Side-chain recognition in a minibinder for bacterial GTP pyrophosphokinase Rsh

The target was the bacterial GTP pyrophosphokinase Rsh, with the sequence: MDTNIQAAREFALRAHGSQQYGEHPYSYHLDAVAALLEPFGERAQVAAYLHDTVEDTSATIEEIEASFGQPMAETVALLTDEEGDTRSARKAKTNAKLAATNNTLALTVKAADRLANLLECQRGSCGKLEMYRREHEAFRKAAYRDGLCEDLWQRIDAIIAGE

The starting binder was: SSERREELKRAADEMQDKLIDLFAEYRRTGKIDEEKVKKANEEFIEESGGEQGEYDVDEILQRIKYRVRLQGNEEKYKRFKIFKQDVMRVIAQ

Co-folded model of the target and the binder:
């Protein structure tokens, strides 16, 4: 494992602590997202490990910046869900943020994260597949870019369609 | 179904109230009451019929997090994020 990727993984494991992803330690989810991003390079895998730290832990954007630099902190901020009273309100704001950005690293990591979650639903280990189906059109409109991570989106689309 | 979603929402609202009370206790004592968290989760599982869908404990905690954020107290918000991690740790057992 690359030294920068290892450092990000260690940071994330400390921040997430004993958090779970279904029956697995949270590292299971982070490793799955990072594996999907291997073809996209070191920075994508670093972002994969960090992508939920601000959302799910006491880690701050300032801590990410101090340890991994300002561009990575910007990427993690884009990957952090917006706040709102309902899931629908939060996702509408997050989709608007994603639709407005040119940060291809953030968009690629977001696609890999969705695919990792869909793969787990397909294995029968999460009960959220219908939720993702309902959200898919708006999410794709916001985050998809022609020529960017097309293989990830083809796999996402196939799972949503029931293929 | 519409009835199933309303049933889940009711169970989630009750769980939310319990988690709000547990967070208040956590702030006073500095410790999570693991037995109360486990009991609340067992009751939530029973009331939801064993499957929570989009109204799972993580979603409930996100709703509370937002309400805490709106209060404008940064220390309380940071404490809530730690509380959230501890709740998720306890219920994963």
């Amino acid at each position: 494992m690359d030294t920068n990727i290892q450092a990000a993984r260690e940071f994330a494991l400390r921040a997430h602590g004993s958090q779970q992803y279904g029956e697995h330690p949270y590292s299971y989810h982070l490793d799955a997202v990072a594996a999907l991003l291997e073809p996209f390079g070191e920075r994508a895998q670093v972002a994969a490990y960090l992508h939920d730290t601000v959302e799910d832990t006491s880690a701050t954007i300032e801590e990410i910046e101090a340890s991994f630099g300002q561009p990575m902190a910007e990427t993690v901020a884009l990957l952090t869900d917006e706040e709102g009273d309902t899931r629908s309100a939060r996702k509408a704001k997050t989709n608007a943020k994603l639709a407005a950005t040119n940060n291809t690293l953030a968009l690629t990591v977001k696609a890999a994260d969705r695919l990792a979650n869909l793969l787990e639903c397909q294995r029968g280990s999460c009960g959220k597949l219908e939720m993702y189906r309902r959200e898919h059109e708006a999410f794709r409109k916001a985050a998809y870019r022609d020529g960017l991570c097309e293989d990830l989106w083809q796999r996402i689309d196939a799972i949503i369609a029931g293929e | 179904s519409s009835e199933r979603r309303e049933e889940l929402k009711r169970a989630a609202d009750e769980m939310q109230d319990k988690l709000i009370d547990l967070f208040a206790e956590y702030r006073r004592t500095g410790k999570i009451d693991e037995e109360k968290v486990k009991k609340a989760n067992e009751e939530f599982i029973e009331e939801s019929g064993g499957e929570q869908g989009e109204y799972d404990v993580d979603e409930i905690l996100q709703r509370i997090k937002y309400r805490v954020r709106l209060q404008g107290n940064e220390e309380k918000y940071k404490r809530f994020k730690i509380f959230k991690q501890d709740v998720m740790r306890v219920i994963a057992q």

All structures and outcomes here were computed, and none was measured by experiment.

1. The first variant changed binder tyrosine 66 to phenylalanine. Tyr66, in helix 3, lay against the target loop of Glu83, Gly84 and Asp85. The predicted interaction kept about the strength of the starting design, which remained the current lead. Phenylalanine covered the same residues, so the hydroxyl group probably added little.

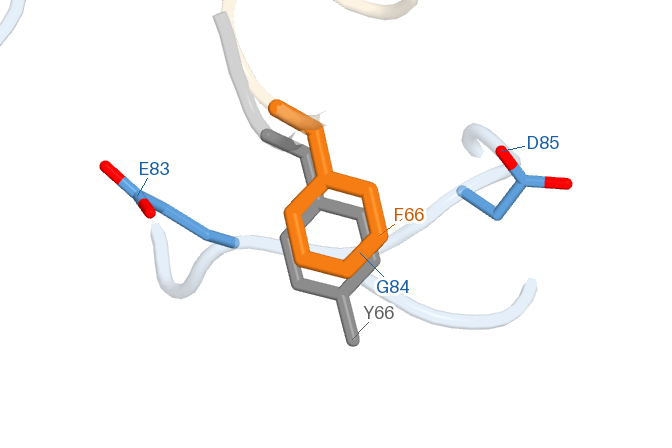
Binder tyrosine 66 to phenylalanine beside target Glu83, Gly84 and Asp85, with the old side chain gray, the new one orange and target residues blue. Only one of the repeated predictions is pictured each time, with dashes for its possible hydrogen bonds; the description keeps to bonds found in a majority of the models.

2. Binder tyrosine 66 to alanine was paired with alanine 92 to serine, at a helix 4 position resting on target Gln20. The pair produced essentially unaltered predicted binding and was not retained. Ser92 still met Gln20, and Ala66 touched target Glu83 and Gly84 but no longer Asp85. Binder Lys65 gained a salt bridge to Glu83, while binder Arg89 left target Ser18. The aromatic ring appeared dispensable, although other changes may have offset its loss.

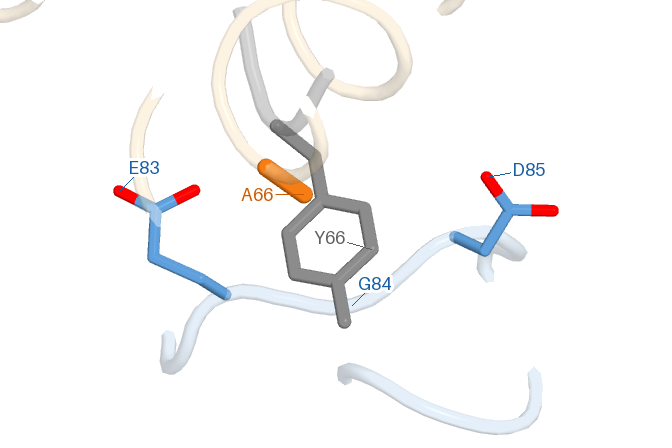
Binder tyrosine 66 to alanine, with target Glu83, Gly84 and Asp85.

3. Binder glutamine 85 to threonine altered a helix 4 residue that hydrogen-bonded to the backbone of target Ala15 and leaned on Thr57. Predicted binding improved, and the variant became the current lead. Thr85 settled against target Gln19 and Asp56. Binder Gln62, Lys65 and Tyr77 gained contacts with target Arg90 or Glu83, binder Glu54 left target Met131 and Arg134, and binder Arg5 escaped the like charge of Arg134. The shorter side chain may have let the helices seat better.

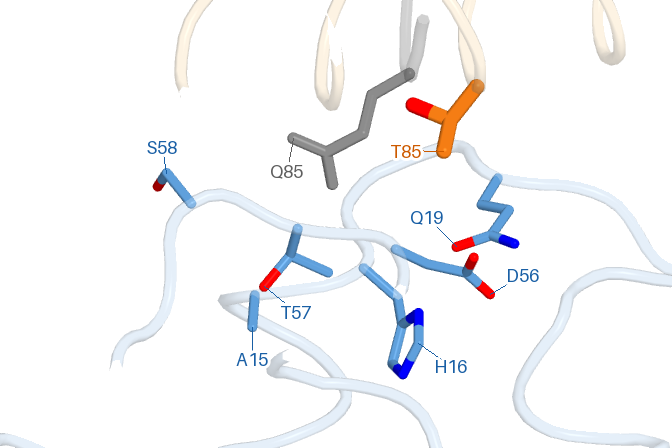
Binder glutamine 85 to threonine, with target Ala15, His16, Gln19, Asp56, Thr57 and Ser58.

4. Binder arginine 89 to aspartate reversed a charge in helix 4, where the arginine hydrogen-bonded to target Ser18 and lay against it and Gln20. Modelling suggested much poorer binding, and the edit was set aside. No reliable bound arrangement emerged, so contacts could not explain the loss. This particular design may have depended on the arginine to hold its position.

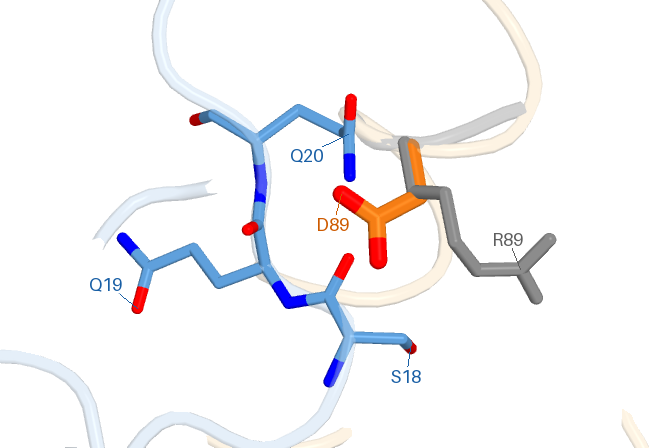
Binder arginine 89 to aspartate, laid onto the earlier design's pose, with target Ser18, Gln19 and Gln20.

5. Binder glutamate 59 to aspartate shortened an acid in helix 3 that lay against target Arg87 and formed salt bridges with it and Arg90. The predicted interaction gained greatly in strength, making this the current lead. Asp59 kept only the Arg90 bridge, and binder Lys65 acquired one with target Glu55. With one methylene fewer, aspartate may have held its charge in place with less loss of flexibility.

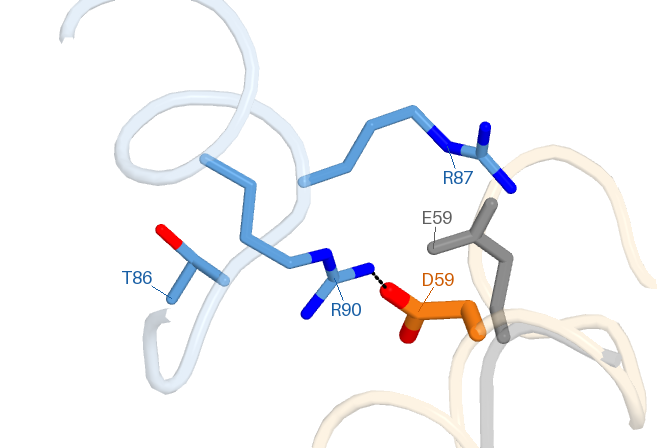
Binder glutamate 59 to aspartate, with target Thr86, Arg87 and Arg90.

6. Binder threonine 85 to glutamine restored the original residue where threonine touched target Gln19 and Asp56. The reversal produced weaker predicted binding, so threonine stayed. Gln85 reached only Asp56, and the bridge from binder Lys65 to target Glu55 disappeared. This again suggested that a compact side chain fitted best between these target loops.

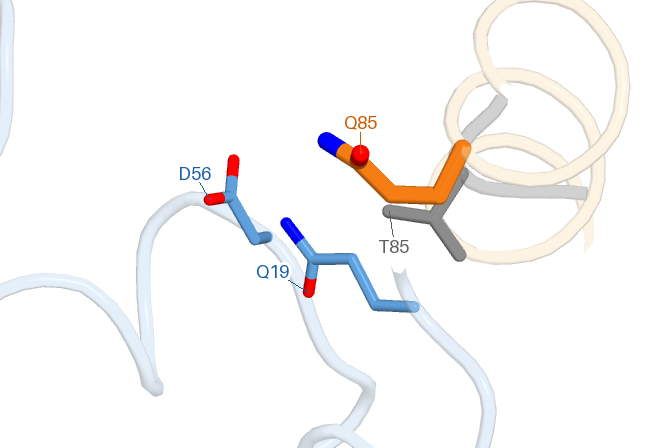
Binder threonine 85 to glutamine, with target Gln19 and Asp56.

7. Two helix 4 edits came together: binder glutamate 74 to lysine and arginine 89 to serine. Glu74 grazed target Thr60, and Arg89 rested on Ser18 and Gln20. Predicted binding worsened, and neither edit was kept. Lys74 found no lasting partner, while Ser89 touched Gln20 and hydrogen-bonded to its backbone. Binder Glu54 gained a salt bridge to target Arg134, and binder Gln62 a hydrogen bond to target Glu55. These gains did not compensate, and the loss could not be assigned to either edit.

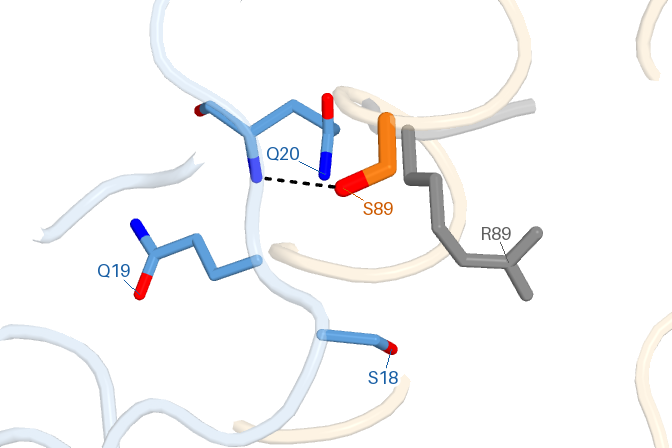
Binder arginine 89 to serine, with target Ser18, Gln19 and Gln20.

8. Binder isoleucine 82 to alanine trimmed a helix 4 side chain lying against target Ser58. The calculation suggested far poorer binding, and the current lead stood. Ala82 made no persistent contact. Binder Thr85 traded its packing on target Gln19 and Asp56 for a hydrogen bond to the Asp56 backbone, and binder Lys65 lost target Glu55. A methyl group was probably too small to support this part of the interface.

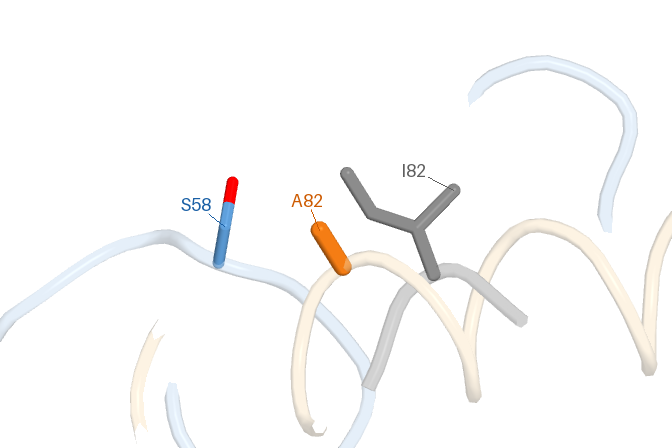
Binder isoleucine 82 to alanine, with target Ser58.

9. Binder aspartate 59 to isoleucine replaced the acid paired with target Arg90. The predicted interaction lost much of its strength, and aspartate was retained. Ile59 lay against target Arg87 but could form no salt bridge. Nonpolar contact was apparently a poor substitute for a negative charge beside two arginines.

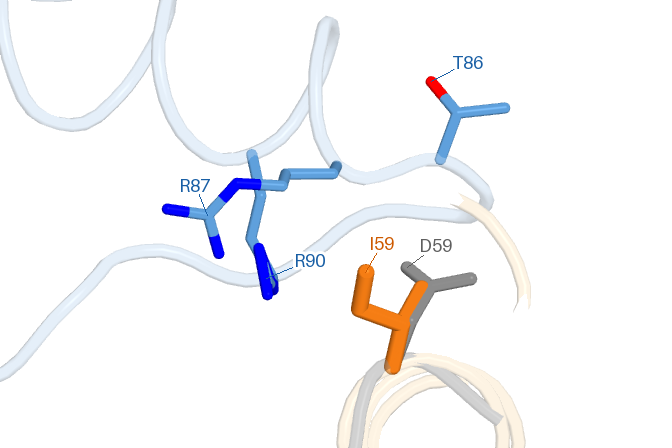
Binder aspartate 59 to isoleucine, with target Thr86, Arg87 and Arg90.

10. Binder aspartate 86 to glycine removed a helix 4 side chain that only brushed target Ser18. The edit produced much weaker predicted binding and was dropped. Gly86 had no stable contact, and binder Thr85 left target Asp56, although binder Gln62 gained a hydrogen bond to target Glu55. Because glycine tends to destabilize helices, the cost may have lain in the binder's own structure.

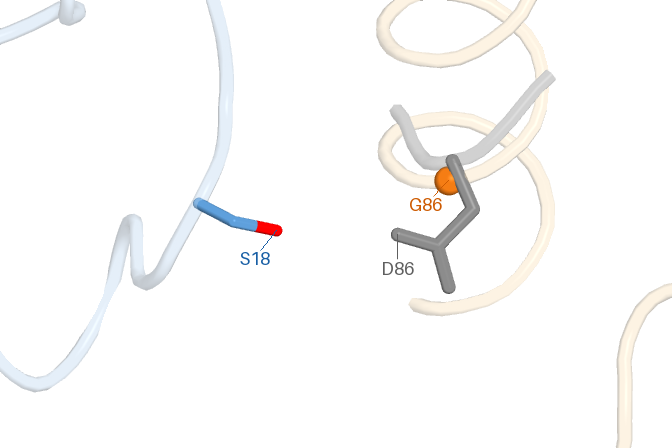
Binder aspartate 86 to glycine, with target Ser18.

11. Binder arginine 89 to aspartate was tried again, now with Asp59 present. The arginine lay against target Ser18 and Gln20. Predicted binding improved, giving a new current lead. Asp89 touched target Gln19 and Gln20 and hydrogen-bonded to the Gln20 backbone, an interaction suited to a short carboxylate beside a loop. Only position 59 distinguished this variant from the fourth, so a better anchor in helix 3 may have allowed the exchange.

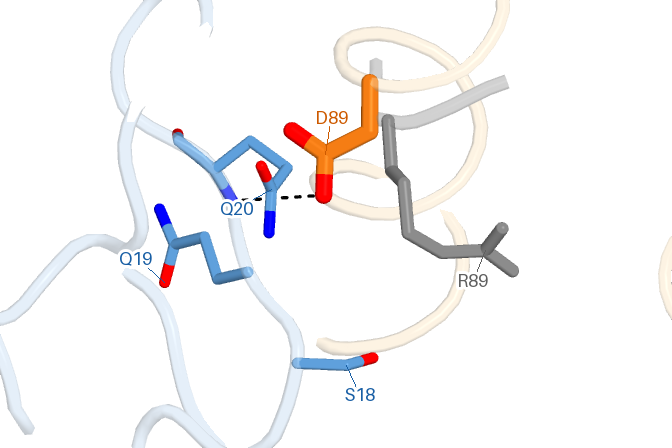
Binder arginine 89 to aspartate, with target Ser18, Gln19 and Gln20.

12. Binder glutamine 62 to serine, in helix 3, accompanied isoleucine 82 to valine. Gln62 rested on target Arg90, and Ile82 now scarcely reached target Ser58. Modelling suggested better binding, and both edits entered the current lead. Ser62 stayed against Arg90, while Val82 met both Thr57 and Ser58 of the target. Binder Lys78 reached target Thr60, and binder Thr85 exchanged packing on target Asp56 for a hydrogen bond to its backbone. Salt bridges from binder Lys65 and Lys84 to target Glu83 and Asp56, respectively, were lost. Smaller side chains may have allowed a closer fit, but neither edit was tested alone.

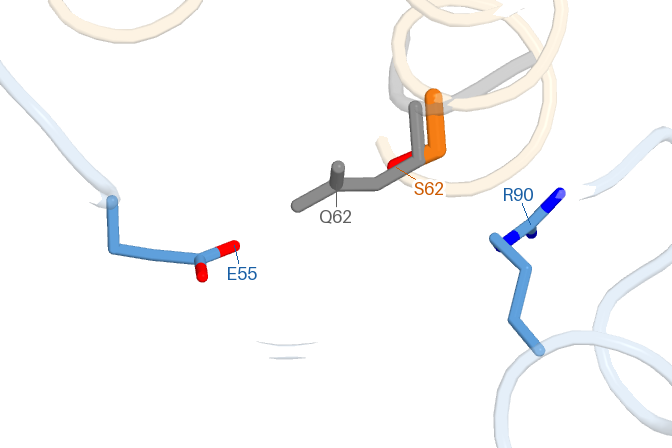
Binder glutamine 62 to serine, with target Glu55 and Arg90.

13. Binder tyrosine 77 to glutamate was combined with threonine 85 to valine, both in helix 4. Tyr77 lay against target Glu83 and hydrogen-bonded to it, while Thr85 touched target Gln19 and bonded to the Asp56 backbone. The predicted interaction lost considerable strength, and both edits were discarded. Glu77 faced the like charge of Glu83, and Val85, lacking a hydroxyl, rested on target Thr57. The binder shifted, regaining contacts around target Arg134 but losing others at Glu55, Ser58 and Arg87. Repulsion and lost hydrogen bonds could each have contributed.

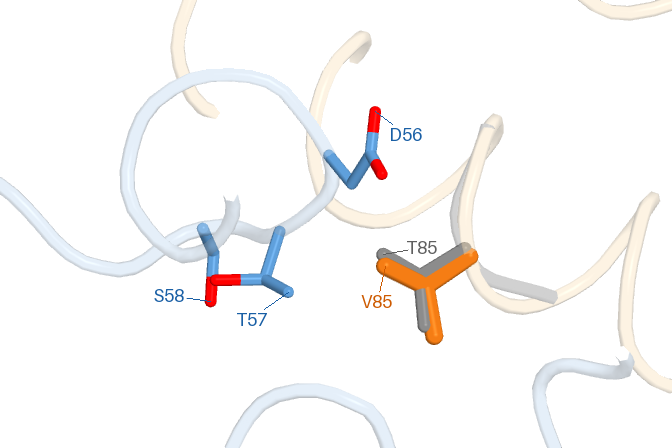
Binder threonine 85 to valine, with the old binder laid onto the new pose, beside target Asp56, Thr57 and Ser58.

14. Binder glutamate 74 to aspartate shortened a side chain that made marginal contact with target Thr60. The edit produced far weaker predicted binding and was not adopted. Asp74 had no consistent target partner. So small a change in contacts did not explain the result, though aspartate's lower helix propensity might have mattered.

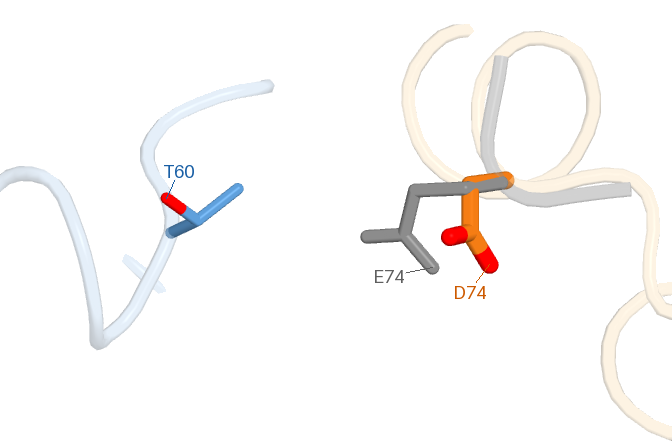
Binder glutamate 74 to aspartate, with target Thr60.

15. Binder arginine 63 to glutamine was paired with aspartate 89 to serine. Arg63, in helix 3, lay along target Asp85 and hydrogen-bonded to its backbone, while Asp89 engaged target Gln19 and Gln20. Predicted binding worsened sharply, and the current lead was unchanged. The variant could not be placed reliably on the target, leaving its contacts unknown and the two edits' effects unresolved.

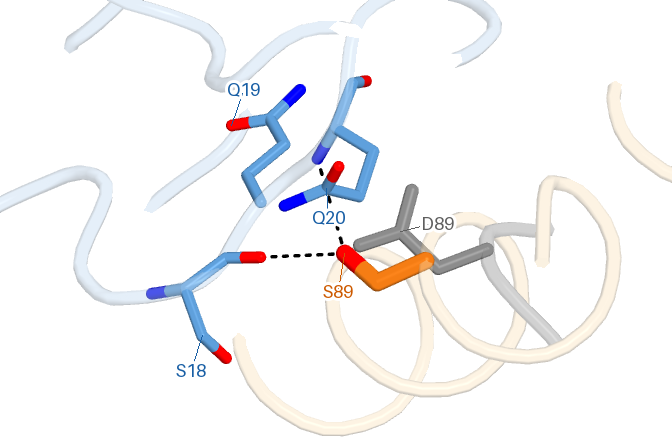
Binder aspartate 89 to serine, with target Ser18, Gln19 and Gln20.

16. Binder arginine 63 to asparagine altered the partner of target Asp85 on its own. The calculation suggested much poorer binding, so arginine stayed. Again no dependable bound arrangement was found. Arginine's reach and positive charge probably suited this acidic loop in a way that a neutral amide could not.

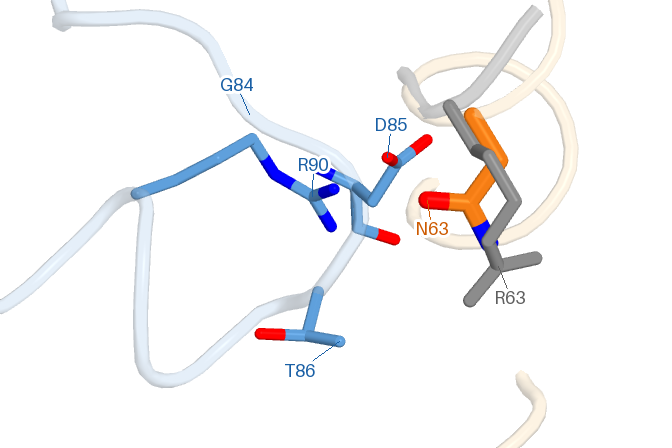
Binder arginine 63 to asparagine, laid onto the earlier design's pose, with target Gly84, Asp85, Thr86 and Arg90.

17. Binder serine 62 to glutamate placed an acid where serine touched target Arg90. The predicted interaction weakened greatly, and the edit was rejected. Glu62 still lay against Arg90 but came close to target Glu55 and Glu83. Binder Lys65 switched its salt bridge from Glu55 to Glu83, and binder Lys81 gained contact with target Ser58. Repulsion from the two target acids probably outweighed any attraction to the arginine.

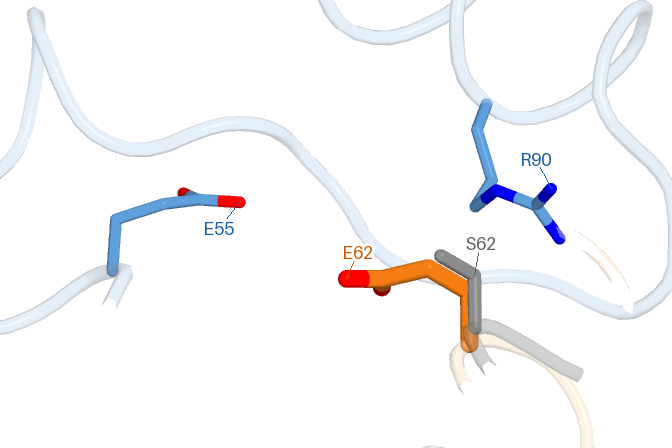
Binder serine 62 to glutamate, with target Glu55 and Arg90.

The best design was variant 12, which carried Asp59, Ser62, Val82, Thr85 and Asp89. It had a confidently modelled interface and was predicted to bind far better than the starting design.

Its sequence was: SSERREELKRAADEMQDKLIDLFAEYRRTGKIDEEKVKKANEEFIEESGGEQGEYDVDDILSRIKYRVRLQGNEEKYKRFKVFKTDVMDVIAQ

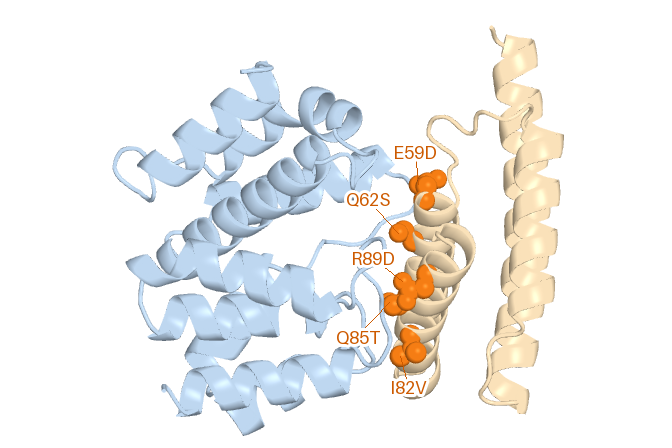
The whole final complex, with the target pale blue, the binder pale orange and side chains that differ from the start as orange spheres.

On helix 3, the predictions favored charges matched to their surroundings: aspartate at binder position 59 against target Arg87 and Arg90, arginine at 63 against target Asp85, and a neutral residue such as serine at 62, near target Glu55 and Glu83. Position 66 tolerated substitution. Binder Asp56, Lys65 and Arg67 added salt bridges to target Arg87, Glu55 and Asp85, respectively, but were never edited.

On helix 4, the predictions favored compact side chains against the target's loops: a branched nonpolar residue at binder position 82 for Thr57 and Ser58, threonine at 85 for Gln19 and Asp56, and aspartate at 89 for Gln19 and Gln20, the last only once Asp59 was present. Binder Tyr77 hydrogen-bonded to target Glu83, and the unedited Lys81 to the backbone of target Val54, Thr57 and Ala59. The predictions argued against isoleucine at 59, neutral amides at 63, alanine at 82 and acids close to target Glu55 or Glu83. They also favored keeping binder Glu74 and Asp86, despite how little either touched the target.